A phenylalanine, exposed on a strand of the target, lies at the centre of this binding site, with other strand residues and several loops around it. The target is a bacterial DUF3168 domain-containing protein, and the binder is a helical minibinder of 90 residues. All structures and binding outcomes here are computed predictions, not measurements.

Target sequence: MATVAQLRSGLFDVLDGISGVHAYSYEPDTPVPPALVVATYSADYDLVMGAGTTYTFDIYVILGRQVDRSFQEQIDSYLQPAGATSIKAAVDADPTLGGVASFAVVRSVNSSLQSMDFAGVTYAAATVQVEVVSQP

Starting design: SGRERMIEASKAELKAIGREAHLMSKDATVQEMKDILAGLRAIFNKHSQFITDQDYENHDFILALAEAGDVKAAKLNSLNLIGDVLKSLN

The starting binder surrounds that phenylalanine, F103, with R19 and H22 from helix 1 and L79, I82 and L86 from helix 4. Helix 4 also spans the site from target V48 to target G99. Each variant is built on and compared with the template, the best design so far, and all changes are to the binder.

## Variant 1

R19I+K87M is predicted to destabilize the complex. Isoleucine keeps the arginine's packing against target D92 and F103. Methionine, near the end of helix 4, still lies against target T96 and G99 but cannot donate the lysine's hydrogen bonds to the backbone of G99 and A101. Their loss is a plausible cost, though neither change is tested alone.

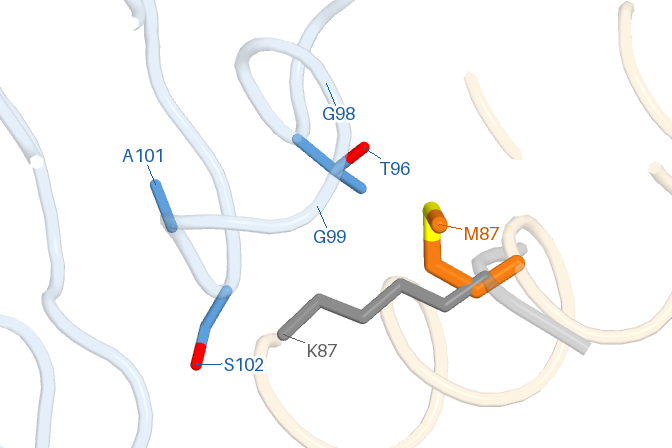
K87M near target T96, G99 and A101, with the old side chain in gray, the new one in orange and target residues in blue. The close-ups each come from a single predicted structure, whose polar contacts are dashed; the description keeps to bonds found in a majority of the models.

## Variant 2

Predicted stability stays about the same with N77F+G83T, and the template is kept. Both helix 4 positions go from grazing the target to engaging it: F77 meets target V48, G50 and A51, while T83 touches target T96 and hydrogen-bonds to the S102 backbone. Losses elsewhere may offset this, including binder N80's hydrogen bond to target A51.

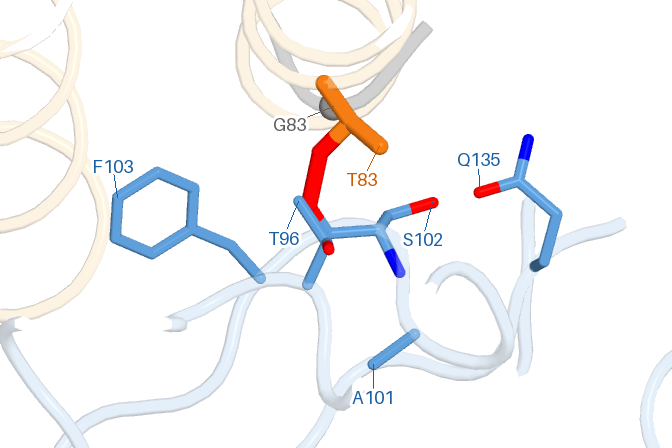
G83T beside target T96, S102 and F103.

## Variant 3

Changing helix 1 with K15R+R19Q is expected to destabilize the complex. R15 stays against target P95 but drops the lysine's hydrogen bond to the A93 backbone. The shorter Q19 only brushes target D92 and F103, where arginine rests. Either loss could be responsible.

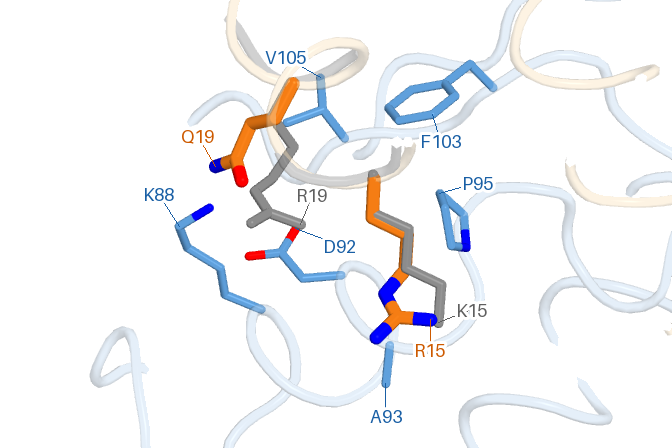
K15R+R19Q with target D92, A93, P95 and F103.

## Variant 4

L65K+D70S is predicted to destabilize the complex greatly. Position 65, on helix 3, has no lasting target contact before or after, and loop position 70 loses only a glancing one with target V48. The contacts do not explain the result; an effect on the binder's own fold is possible.

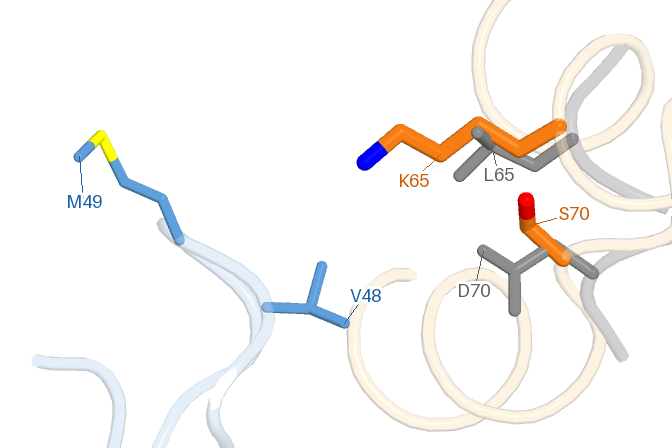
L65K+D70S shown with target V48 and M49.

## Variant 5

The prediction for L65V+K87F is a destabilized complex. Position 65 remains outside the interface. F87 lies against target G98 and G99, giving up the lysine's contact with T96 and its backbone hydrogen bonds. As with methionine, a nonpolar side chain seems a poor partner for this loop's backbone.

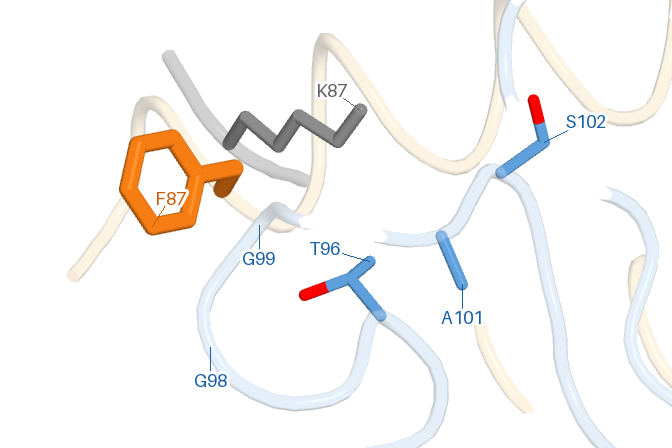
K87F next to target T96, G98, G99 and A101.

## Variant 6

On helix 4, L79F+N80Q is predicted to strongly destabilize the complex. F79 adds target V133 to its contact with F103, but binder R19 and H22 lose theirs with F103, as if the larger ring crowds helix 1. Q80 reaches target P136 while forfeiting the asparagine's hydrogen bonds to A51 and S102.

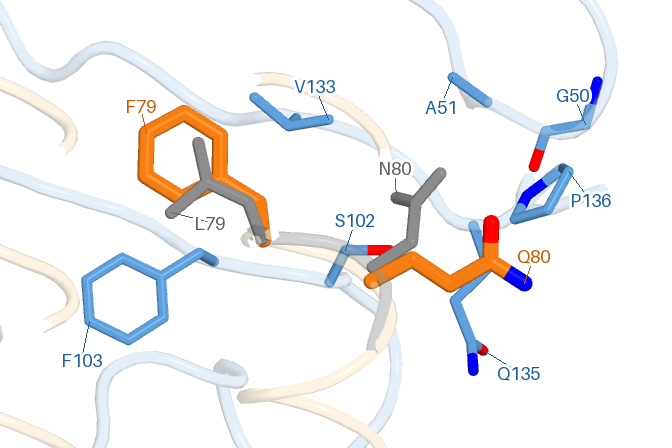
L79F+N80Q among target A51, S102, F103, V133 and P136.

## Variant 7

A large destabilization is predicted for R19M+K87Y. M19 leaves target D92 and F103 for V105. Y87 sits against target G98 and G99 without the lysine's hydrogen bonds, so even a ring bearing a hydroxyl does not reproduce the amine's contacts.

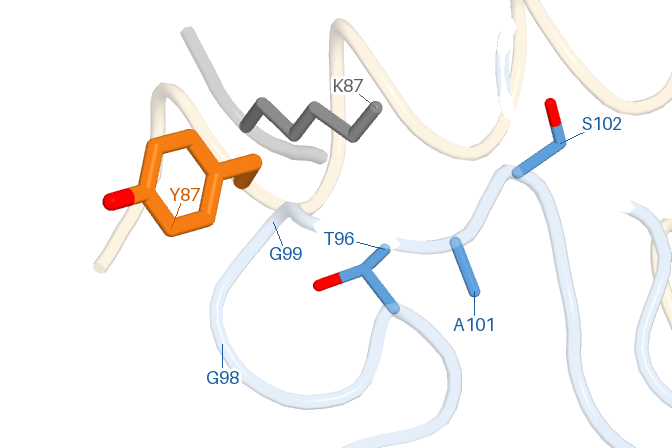
K87Y alongside target G98, G99 and A101.

## Variant 8

G18V+H22W is expected to destabilize the complex severely, and the binder can no longer be placed reliably. In the template, G18 skims target F103, while H22 fits against F103, A104, V105 and E131. Enlarging both may overfill this space, but there are no dependable new contacts to confirm it.

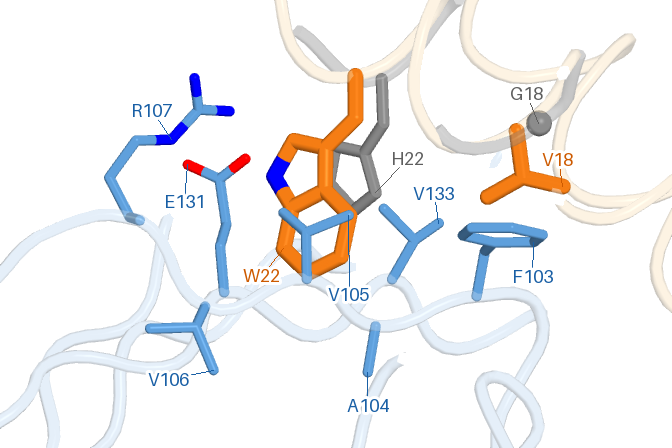
G18V+H22W laid onto the template's pose, near target F103, V105 and E131.

## Variant 9

H22F+D84N is predicted to stabilize the complex, and both changes enter the template. F22 gives up the histidine's hydrogen bond to target E131, keeps its packing and extends to V133. A nonpolar ring of similar size plausibly suits the largely hydrophobic patch of target F103, A104, V105 and V133. Binder L23 also gains contact with target R107. N84 loses the aspartate's hydrogen bond to target Q135, and the effects of the two changes cannot be separated.

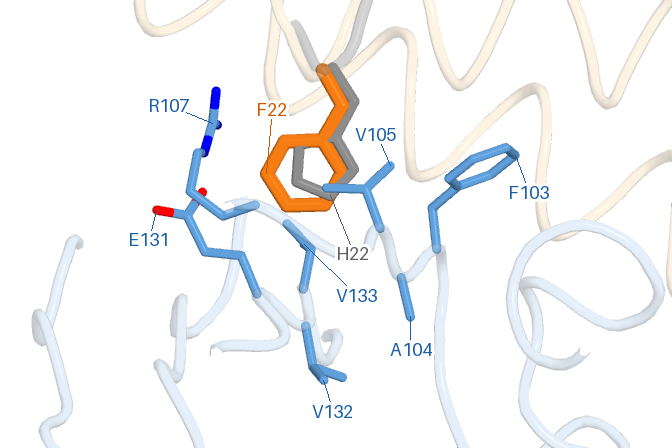
H22F against target F103, A104, V105, E131 and V133.

## Variant 10

With G18Y+R19N, the complex is predicted to be greatly destabilized, and no reliable binding mode emerges. The template's R19 forms a salt bridge with target D92 and lies along F103 and V105. Short, neutral asparagine cannot make that bridge, and tyrosine at 18 may be too bulky beside target F103.

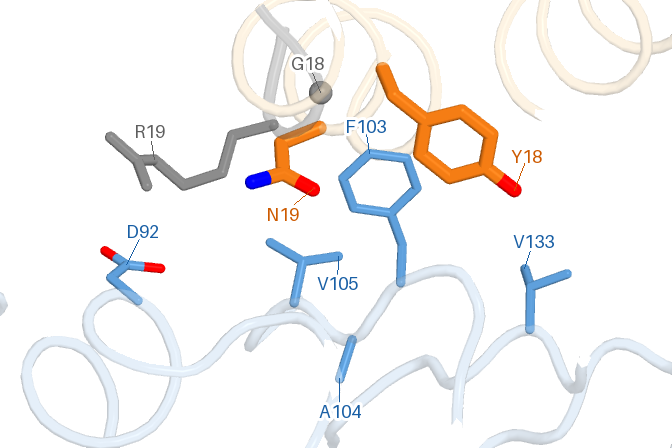
G18Y+R19N with target D92, F103 and V105.

## Variant 11

F22L+I82K is predicted to destabilize the complex sharply, leaving the binder's position uncertain. Both original residues touch target F103. Leucine removes the flat ring that covers the strand patch, and lysine brings a charge to a nonpolar contact. Either could be costly.

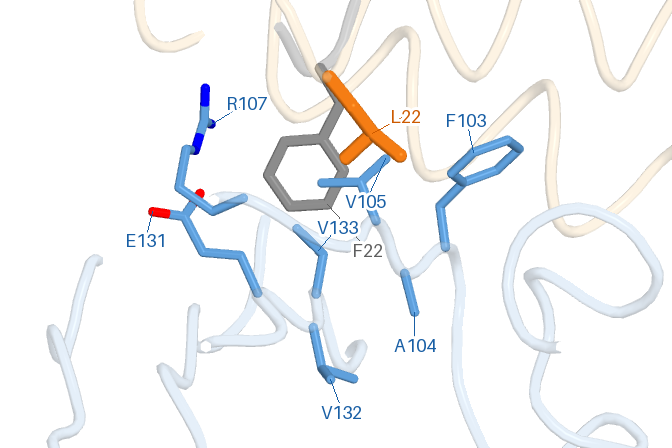
F22L overlaid on the template's pose, with target F103, V105 and V133.

## Variant 12

The pair D70E+L79F is expected to strongly destabilize the complex. E70 makes no lasting target contact. F79 again reaches target V133, and again helix 1 loses contacts: binder R19 gives up its salt bridge to target D92 and its packing against V105. The recurrence suggests that a ring at 79 disturbs how the two helices share the site.

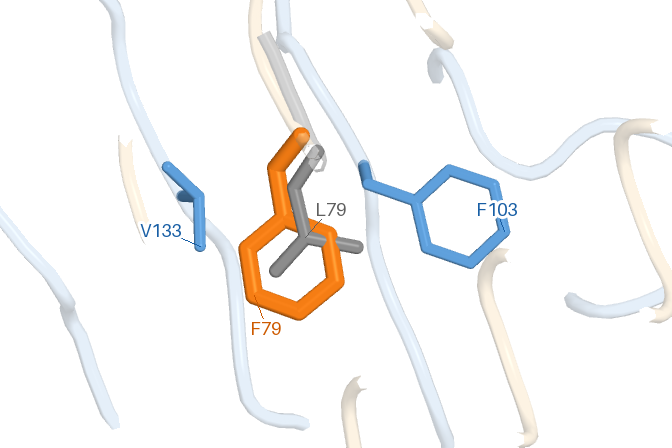
L79F beside target F103 and V133.

## Variant 13

G83H+N84Y brings a large predicted destabilization, with no trustworthy placement of the binder. In the template, G83 lightly touches target T96 and S102, and N84 grazes target Q135. Threonine at 83 is tolerated in variant 2, so there is some room, but perhaps too little for adjacent rings.

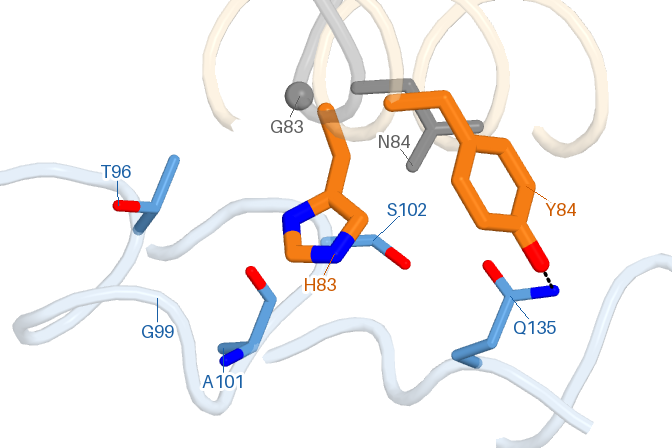
G83H+N84Y near target T96, S102 and Q135.

## Variant 14

L14M+L79K is predicted to destabilize the complex severely, and the bound arrangement becomes unclear. L14 is marginal to the interface, whereas L79 rests on target F103. Burying a charge there is a likely penalty, although the methionine may contribute.

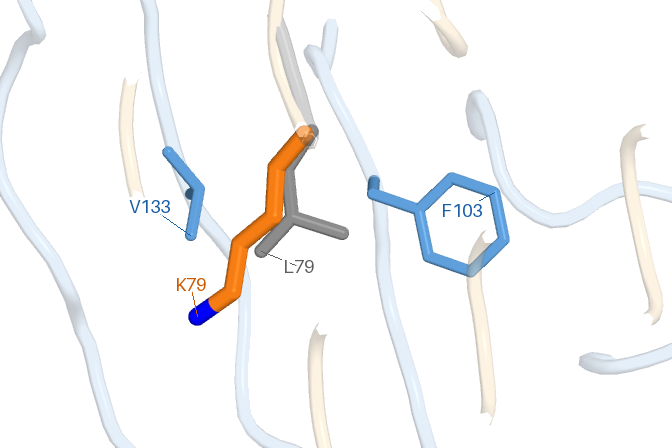
L79K with target F103 and V133.

## Variant 15

For L79Y+I82V, the prediction is a greatly destabilized complex. Both positions still touch target F103, and Y79 adds V133. Binder F22 gains target R107 but loses A104, and binder R19 loses target V105. This echoes the disturbance of helix 1 seen with phenylalanine at 79.

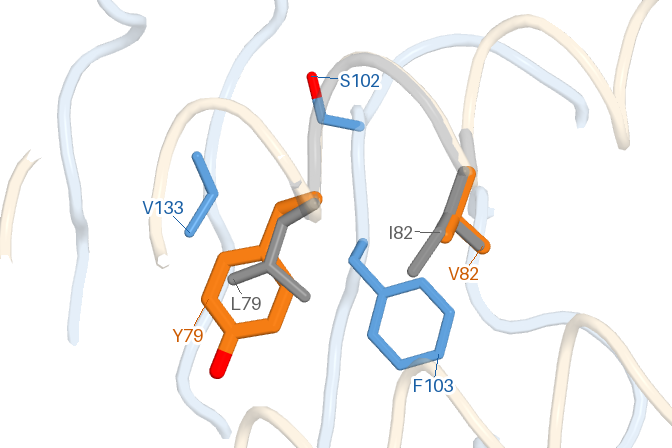
L79Y+I82V around target S102, F103 and V133.

## Variant 16

G18N+L76W is expected to destabilize the complex heavily, leaving no dependable model of the interface. The template's L76 touches target A51, and tryptophan may not fit beside that loop. Alternatively, asparagine may crowd target F103, as suspected for the other replacements of binder G18.

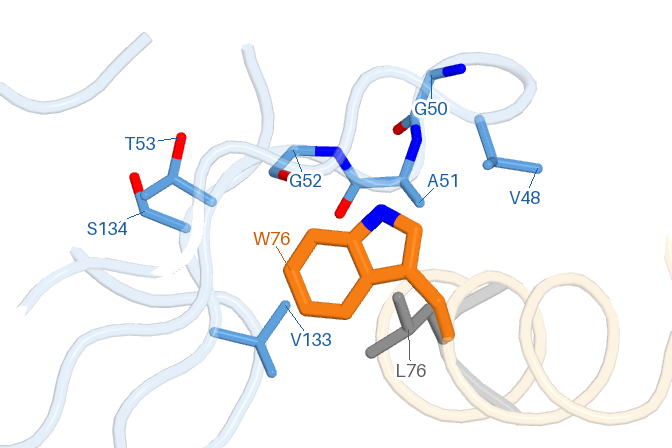
L76W laid onto the template's pose, near target V48, A51 and V133.

## Variant 17

Together, L76Y+N80Y are predicted to stabilize the complex, and this variant becomes the template. Y76 trades target A51 for L47, V48 and V133. Y80 gives up the asparagine's hydrogen bonds and spreads over target V48, V133, Q135 and P136. Binder K72 gains a hydrogen bond to the backbone of target L47, while binder R19 loses its salt bridge. Broad rings bridging the target's loop and its C-terminal residues appear to outweigh the lost polar contacts, though neither tyrosine is tested alone.

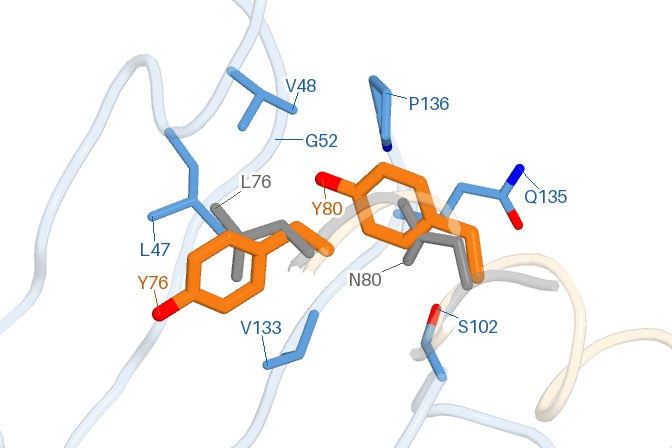
L76Y+N80Y among target L47, V48, V133, Q135 and P136.

## Variant 18

F22V+Y76F is predicted to strongly destabilize the complex. The smaller V22 no longer reaches target A104 or V133. Lacking the hydroxyl, F76 keeps target V133 but shifts from L47 and V48 toward D46, A51, G52 and T53, and binder K72 and A73 lose their contacts with target L47 and V48. Both thinner strand coverage and this shift may matter.

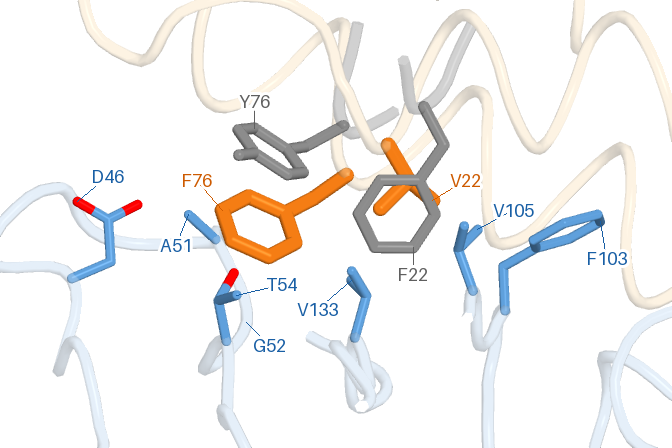
F22V+Y76F with target D46, A51, F103, V105 and V133.

## Variant 19

A severe destabilization is computed for Y80L+G83L, and the binder has no well-defined position. Leucine at 80 probably cannot span target V48 to P136 as tyrosine does, while leucine at 83 may crowd target T96 and S102.

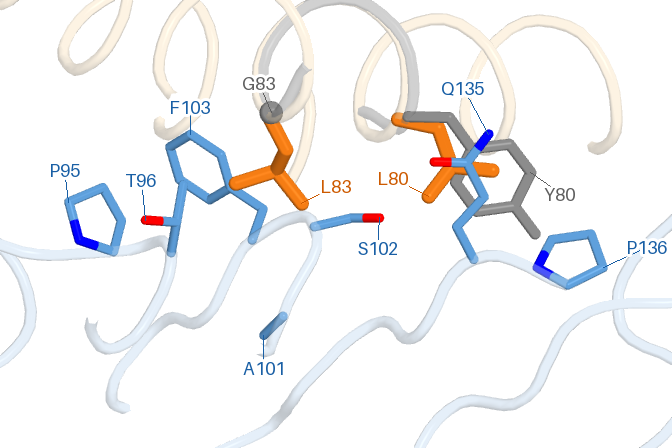
Y80L+G83L overlaid on the template's pose, with target T96, S102, Q135 and P136.

## The final design and the site's preferences

The best design is variant 17, which carries H22F+L76Y+N80Y+D84N. Its interface is modelled with confidence, and the complex is predicted to be far more stable than the starting one.

Final design: SGRERMIEASKAELKAIGREAFLMSKDATVQEMKDILAGLRAIFNKHSQFITDQDYENHDFILALAEAGDVKAAKYNSLYLIGNVLKSLN

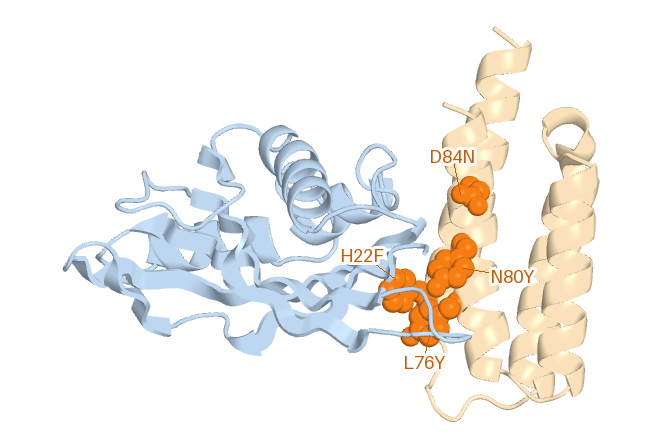
The whole final complex, with the target in pale blue, the binder in pale orange and side chains that differ from the start as orange spheres.

The predictions favor a close, nonpolar fit around target F103: phenylalanine at binder position 22 to cover the neighbouring strand residues, with aliphatic L79, I82 and L86 alongside. They also favor tyrosines at 76 and 80, linking the target's L47 and V48 to V133, Q135 and P136.

At the rim, long basic side chains are preferred. Binder K15 hydrogen-bonds to the backbone of target A93, binder K87 does so with target G99 and A101, and binder R19 lies along target D92 and F103. Binder N84 also hydrogen-bonds to target Q135 in the final model.

The predictions disfavor variants that replace G18 or R19, put a ring at 79, bring lysine to 79 or 82, or swap K87 for a nonpolar or aromatic residue. Those with tryptophan or an aliphatic residue at 22 also fare poorly, as do those altering L65 or D70, despite little or no target contact there. Because every variant pairs two changes, these preferences for single positions remain inferences.